An aspartate on a helix is the landmark of this site, with the starting nanobody's CDR3 loop gathered around it. It belongs to the target, an OmpR/PhoB-type domain-containing protein from Sphingomonas. The structures and binding effects described here are all computed, and none is measured.

Target sequence: MASSAFFGERPGARWRPVIDCRTAIARRGALTLMDDPIEILRHGVPMGLSPTETALIALLVRRGRATQGEIAALFADVGSSAAHLSVNIFRIRRKFAAAGAPDPVEVLRGWGLRLRVEPDARGSTSLWIGGSGDIAAGMTR

Starting nanobody: QVQLVESGGGLVQAEGSLRLSCLVSGDVFSLDLMGWYRQAPGKQREFVARINSDDETEYADSVRGRFTISKDNSKKTLYLQMGSLQPEDTAVYYCRLLVARSYWGQGTQVTVSS

The predicted pose of the binder on its target:
Amino acid sequence: MASSAFFGERPGARWRPVIDCRTAIARRGALTLMDDPIEILRHGVPMGLSPTETALIALLVRRGRATQGEIAALFADVGSSAAHLSVNIFRIRRKFAAAGAPDPVEVLRGWGLRLRVEPDARGSTSLWIGGSGDIAAGMTR
Amino acid sequence: QVQLVESGGGLVQAEGSLRLSCLVSGDVFSLDLMGWYRQAPGKQREFVARINSDDETEYADSVRGRFTISKDNSKKTLYLQMGSLQPEDTAVYYCRLLVARSYWGQGTQVTVSS
Repeated sequence: MASSAFFGERPGARWRPVIDCRTAIARRGALTLMDDPIEILRHGVPMGLSPTETALIALLVRRGRATQGEIAALFADVGSSAAHLSVNIFRIRRKFAAAGAPDPVEVLRGWGLRLRVEPDARGSTSLWIGGSGDIAAGMTR
Repeated sequence: QVQLVESGGGLVQAEGSLRLSCLVSGDVFSLDLMGWYRQAPGKQREFVARINSDDETEYADSVRGRFTISKDNSKKTLYLQMGSLQPEDTAVYYCRLLVARSYWGQGTQVTVSS
């Protein structure tokens, strides 16, 4: 590793994200999926999800819904197992409830999960995927 | 385990072209959201382009019209065609893949001389 460009390594310089590395990757209703680090915001406020919970919600924000197979593959990617799905859903629901948010997960028995979309401040439930203009998504909405 | 290997960087004259490639290895259930970022000396890493599984693309304003992102799912390869290159495009270019987490390549140097 040629390590010449690591955060905080240069004398007298503290690296800042060029466009605030926290660009929005996707939005659906009240939820925003941020990049680097991967994080879920609700109305601009971090939801405090664990890595596995974040991965699951991020998938649902991007796709709207996910099959059992897609969820299993996602859990395997994070070093977990589909056997832990119920616990992760429970924890997600508790964190959303603590924030005063509606339950974001709908179980489609025999098929998978669907995102239950809470409208944003303007009443929209629309999906938006990836654009350069959404750097400040965490400041408003 | 997912690994990303960039190639295609190098030295090129202003107004020249380069094509970057990013080979994705390991078990991935989908090539979902992929992108290119760059980091110039003394600057922070910045977004260049991204493409999703539906082939929808987005570009930074500074490269729109000059760069084209594409992918080949059968070869598990992401591409960035860079045209009309200028000295300010000089940077290390990184590919990125989002699955459950972000995976980053090691980077490939692009140097554009006047």

Numbering runs sequentially along each chain and follows no antibody scheme. The landmark is target D77, contacted by binder V99, A100, R101 and Y103. Elsewhere, binder D32 forms salt bridges with target R62 and R63, and binder R96 forms one with target D35. Every edit is made in the binder, and each variant is compared with the parent sequence, the best design up to that point.

Problem: What does E56->D do in CDR2?

Solution: Predicted affinity stays about level, and the edit is not kept. Binder E56 has no stable contact to lose, though the variant's pose is too uncertain to show what aspartate does.

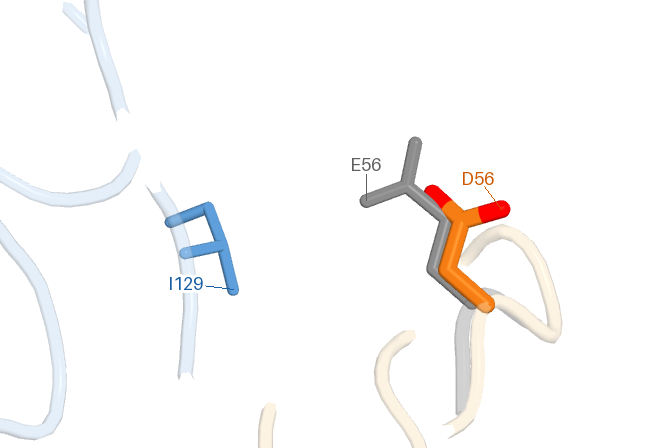
E56->D on the parent's pose near target I129, with the old side chain gray, the new one orange and target residues blue. The close-ups each come from a single predicted structure, whose polar contacts are dashed; the discussion ignores those that don't recur across predictions.

Problem: How does A100->I fare in CDR3?

Solution: Predicted affinity falls. Binder A100 rests against target L74, D77 and V78, with a backbone hydrogen bond to D77. The variant cannot be placed reliably, but branched isoleucine may be too bulky so near the helix.

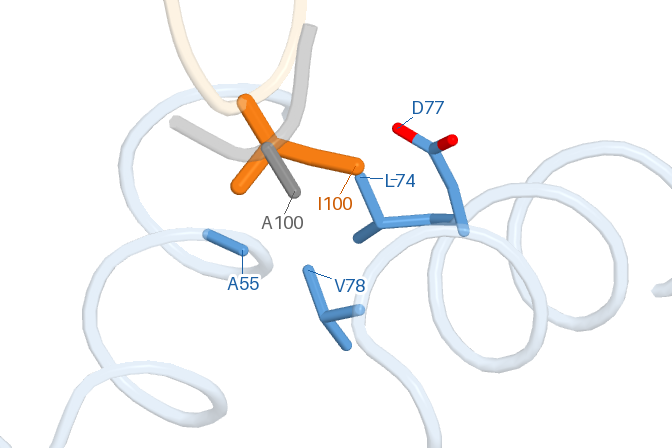
A100->I with target A55, L74, D77 and V78.

Problem: What follows from D32->A in CDR1?

Solution: Predicted affinity rises, and this becomes the parent sequence. The salt bridges to target R62 and R63 disappear, and alanine only grazes R62. The binder shifts, bringing its L31 against target E70 while its F29 leaves target A73. The new seating may be worth more than the charge pairs, which carry a cost in shedding water.

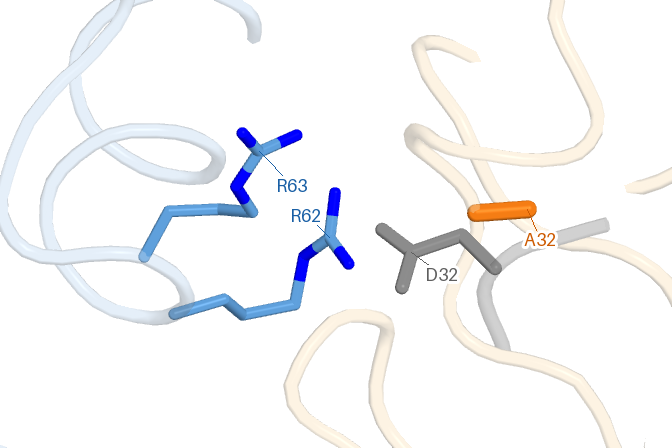
D32->A with target R62 and R63.

Problem: What is the effect of R50->Y + Y103->S?

Solution: Predicted affinity hardly moves, so the parent sequence stands. Binder Y50 lies against target I129 and G130, hydrogen bonding to the backbone of I129 where arginine uses that of G130. Binder S103 gives up tyrosine's hydrogen bond and packing with target D77, while the shifted pose lets binder S102 bond to target D35. These changes may cancel.

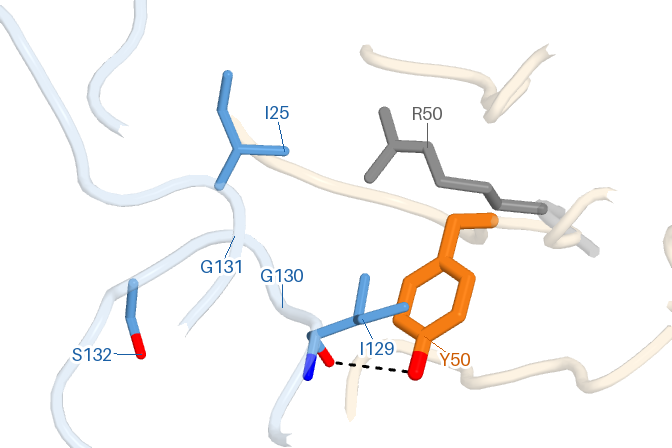
R50->Y with target I25, I129, G130, G131 and S132.

Problem: What happens with L31->K + S53->D?

Solution: There is a large predicted loss. In the parent sequence, L31 touches target E70 and hydrogen bonds through its backbone to R62, while binder S53 brushes target R62 and R63. The new charges look complementary to those neighbours, yet no dependable pose emerges, and either edit could be responsible.

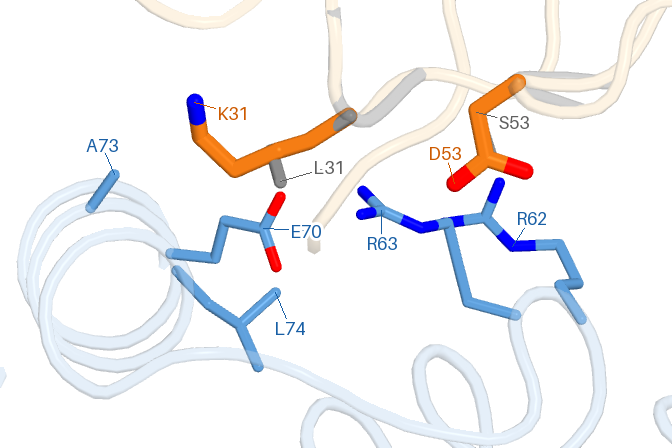
L31->K + S53->D on the parent's pose, near target R62, R63 and E70.

Problem: How does the binder respond to A32->D + S102->T?

Solution: Predicted affinity falls sharply, and the pose becomes uncertain. Binder A32 lightly touches target R62, and binder S102 has no lasting partner. Restoring aspartate undoes the earlier favorable edit, which plausibly explains some of the loss, though threonine may contribute.

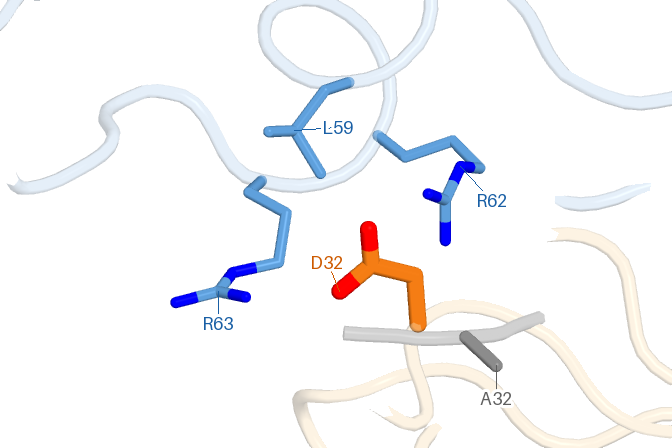
A32->D on the parent's pose, near target L59, R62 and R63.

Problem: What does D54->Y do in CDR2?

Solution: The result is a predicted loss. Aspartate only skims target L127, whereas tyrosine lies against target R63 and hydrogen bonds to its backbone. The binder also moves, so its V28 meets target A73 and its L33 leaves target R62. That rearrangement may cost more than tyrosine supplies.

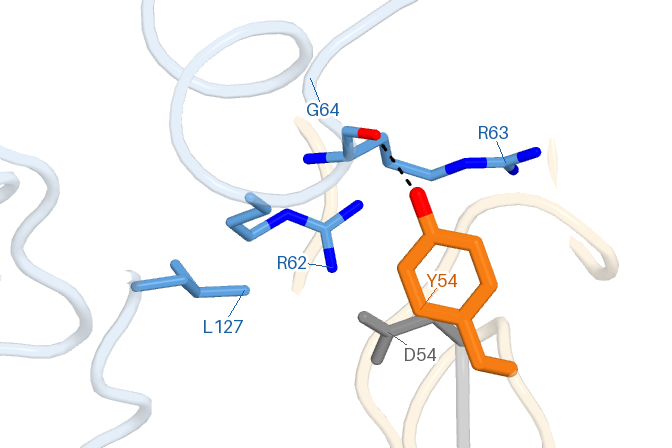
D54->Y with target R62, R63, G64 and L127.

Problem: What comes of R96->S + Y103->W?

Solution: Predicted affinity falls. Binder R96's salt bridge to target D35 goes, as do binder Y103's hydrogen bond and packing with target D77. Neither replacement finds a steady partner, so either missing interaction could matter.

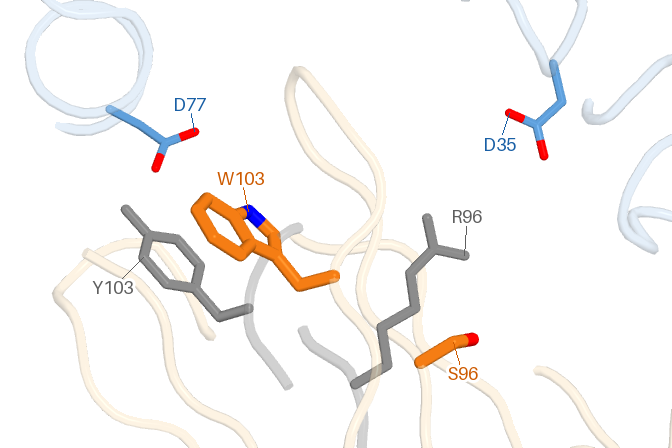
R96->S + Y103->W with target D35 and D77.

Problem: How does A100->M fare?

Solution: It brings a large predicted loss. Alanine touches target V78 while its backbone bonds to target D77. Methionine yields no trustworthy pose and, like isoleucine, probably needs more room than this spot offers.

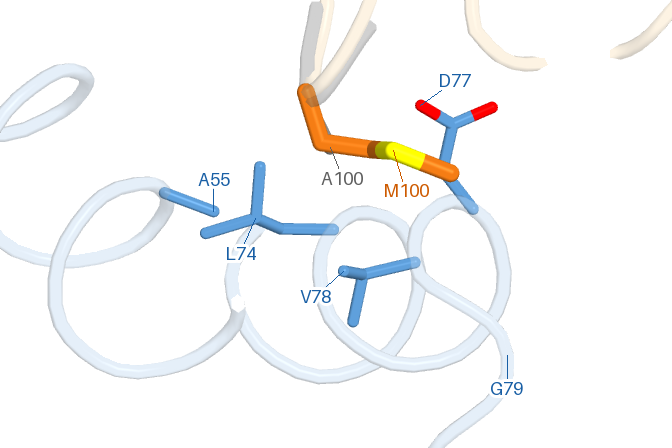
A100->M on the parent's pose, near target A55, L74, D77 and V78.

Problem: What happens with S30->N + A32->D + E58->D?

Solution: Predicted affinity falls steeply. The original residues make only glancing contacts: S30 with target R63, A32 with target R62, and E58 with target I129 to G131. The variant's placement is unresolved. Aspartate at binder position 32 is again a suspect, but the edits cannot be separated.

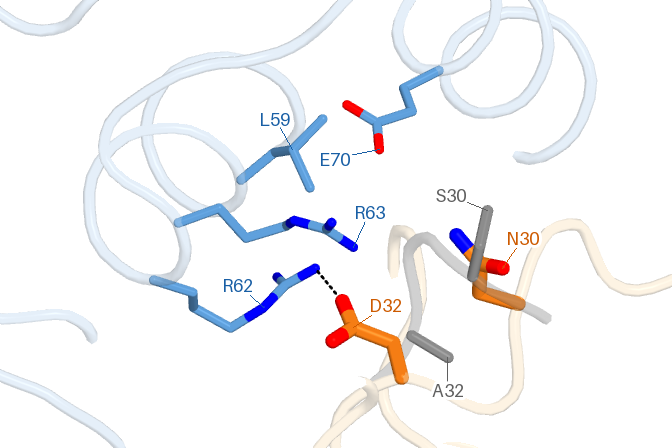
S30->N + A32->D with target L59, R62, R63 and E70.

Problem: What is the effect of D54->Y + V99->F + A100->G?

Solution: A large predicted gain makes this the parent sequence. Where binder V99 touches only target D77, F99 spreads across A73, L74 and D77, offering a broad nonpolar face to the helix. Binder G100 loses contact with target V78 but keeps its backbone bond to D77, and binder R101 bonds to D77 through its own backbone in the shifted pose. Binder Y54 again engages target R63. Since D54->Y alone is unfavorable, the CDR3 edits probably drive the gain or allow tyrosine to help.

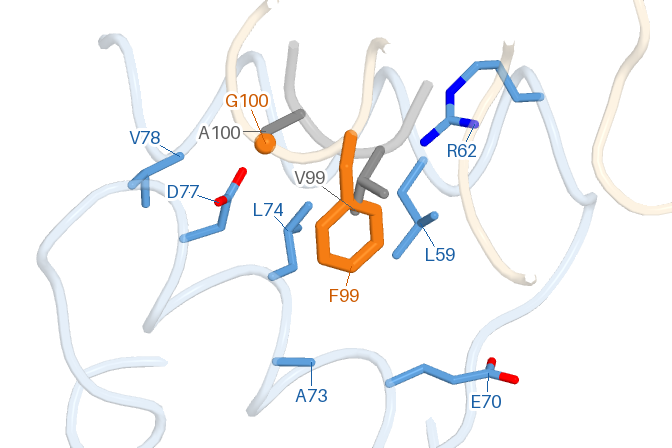
V99->F + A100->G with target L59, A73, L74, D77 and V78.

Problem: What does S53->L do?

Solution: Predicted affinity falls a long way. Binder S53 now hydrogen bonds to target R63, whereas leucine merely brushes R62 and R63, and binder Y54 loses its packing against R63 too. A small polar side chain seems to suit this charged surface.

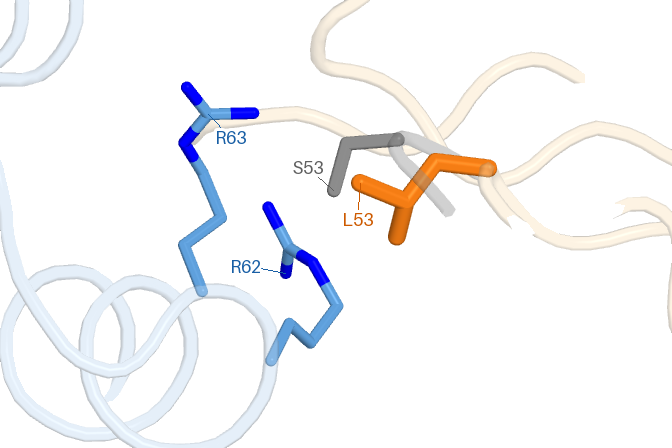
S53->L with target R62 and R63.

Problem: What follows from L33->M + G100->D?

Solution: The predicted loss is large, with no reliable pose. Binder L33 normally sits against target I25 and R62, and the backbone of binder G100 bonds to target D77. Aspartate might crowd and repel D77, consistent with the other larger residues tried at position 100, though methionine's share is unknown.

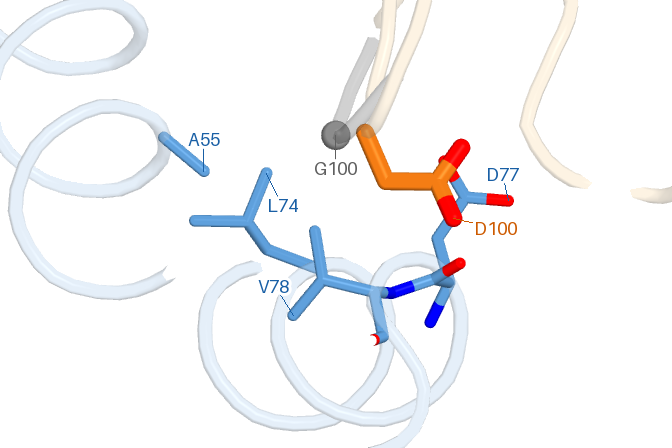
G100->D on the parent's pose, near target A55, L74, D77 and V78.

Problem: How does N52->S + E56->D fare?

Solution: Predicted affinity rises, and both edits enter the parent sequence. Serine keeps asparagine's contact with target I129. Aspartate, like glutamate, grazes target L127 and I129, and now also M139. Binder R50 gains packing against target I129, perhaps because shorter neighbours let it settle. E56->D alone is neutral in the starting design, but its role here is not isolated.

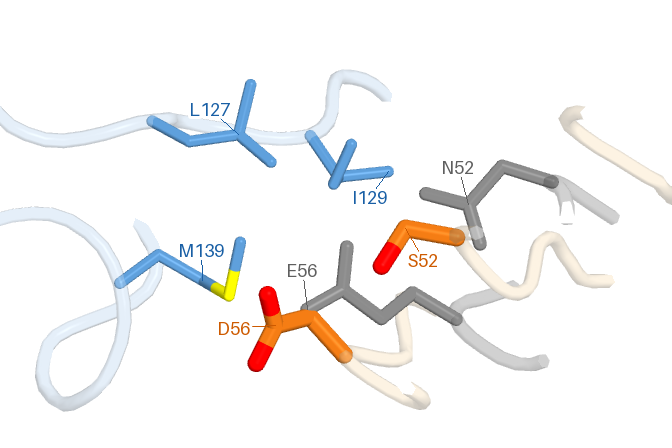
N52->S + E56->D with target L127, I129 and M139.

Problem: What comes of Y59->H?

Solution: Predicted affinity is essentially unchanged, and the edit is left behind. Neither ring makes a stable contact with the target. Binder L98 loses its packing against target I25, at no evident cost.

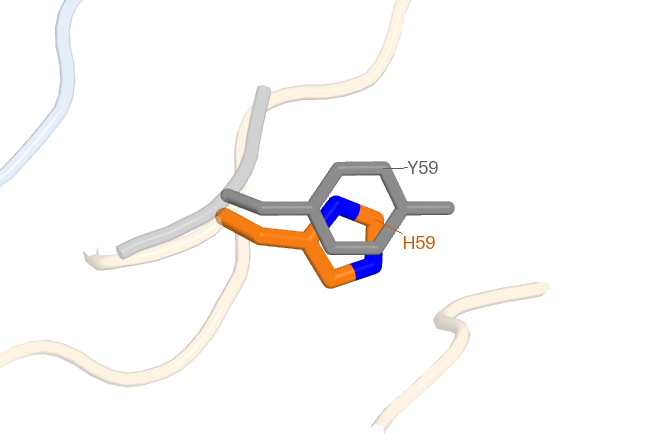
Y59->H, with no target residue near enough to draw.

Problem: What happens with S53->K + F99->Y?

Solution: A large predicted loss follows, and the binder cannot be placed with confidence. Lysine replaces serine's hydrogen bond partner for target R63 with a like charge. Tyrosine adds a hydroxyl where phenylalanine lies against target L59, A73, L74 and D77. Charge repulsion or a buried polar group could each be to blame.

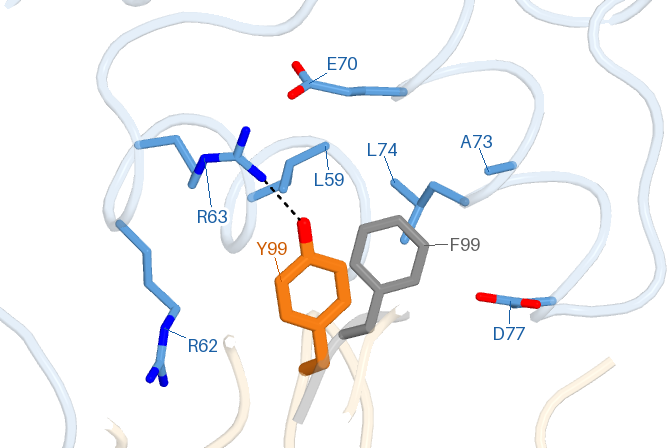
F99->Y with target L59, R62, E70, A73, L74 and D77.

Problem: What is the effect of L33->V + D56->L + R96->S?

Solution: Predicted affinity falls. Valine preserves the contacts with target I25 and R62, and binder L56 rests more firmly on target I129, but serine loses the salt bridge to target D35. Binder Y37, R45 and R50 gain polar contacts with target D35, D36 and T23 respectively, while binder L98 and R101 lose packing against target I25 and D77. Both variants containing R96->S fare worse, which implicates the salt bridge without isolating it.

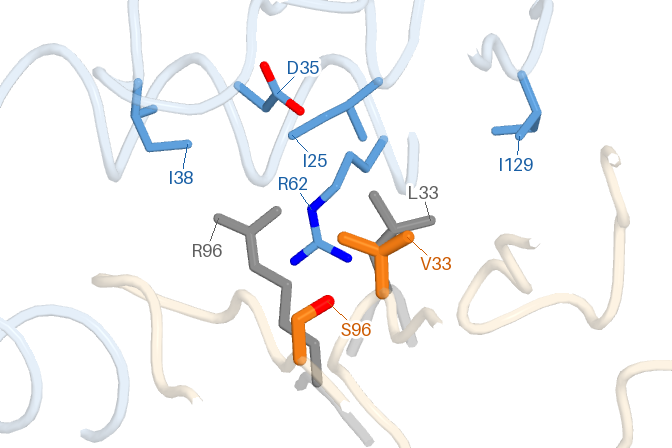
L33->V + R96->S with target I25, D35, I38, R62 and I129.

Problem: What does L98->D do?

Solution: It gives a predicted loss. Leucine lies against target I25, whereas aspartate only skims I25 and R62. The backbone hydrogen bond to target R62 passes from binder L31 to F99, and binder F47 meets target G130. Placing a charge beside nonpolar I25 is a likely penalty.

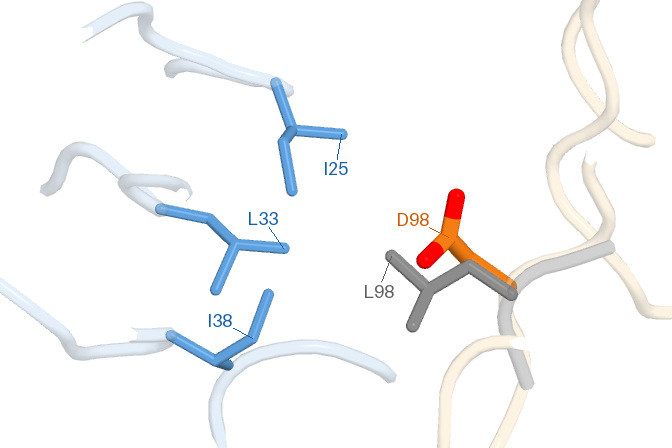
L98->D with target I25, L33 and I38.

The best design overall carries D32->A + N52->S + D54->Y + E56->D + V99->F + A100->G. It shows a large predicted gain over the start and has a confidently modelled interface.

Final nanobody: QVQLVESGGGLVQAEGSLRLSCLVSGDVFSLALMGWYRQAPGKQREFVARISSYDDTEYADSVRGRFTISKDNSKKTLYLQMGSLQPEDTAVYYCRLLFGRSYWGQGTQVTVSS

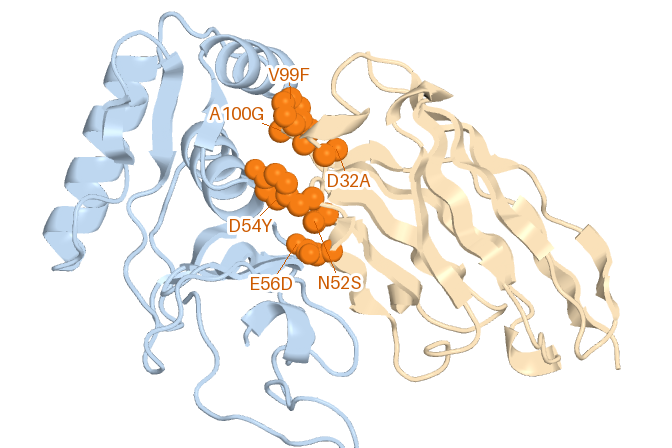
The final complex, with the target pale blue, the binder pale orange and side chains that differ from the start as orange spheres.

The predictions favor a CDR3 that fits closely around target D77. That means phenylalanine at binder position 99 to cover the neighbouring nonpolar surface, glycine at 100, and hydrogen bonds to D77 from binder Y103 and the backbone at 100 and 101. They also favor keeping binder R96 opposite target D35, and nonpolar side chains at binder positions 33 and 98 against target I25.

Near target R62 and R63, the preferred binder residues are leucine at 31, alanine at 32 and a hydrogen-bonding serine at 53, with tyrosine at 54 supported only alongside the CDR3 edits. By the target's I129 loop, short side chains at binder positions 52 and 56 do well together beside R50. The predictions argue against bulk at binder position 100, long side chains at 53, and aspartate at 98 or 32, even though the last can form salt bridges.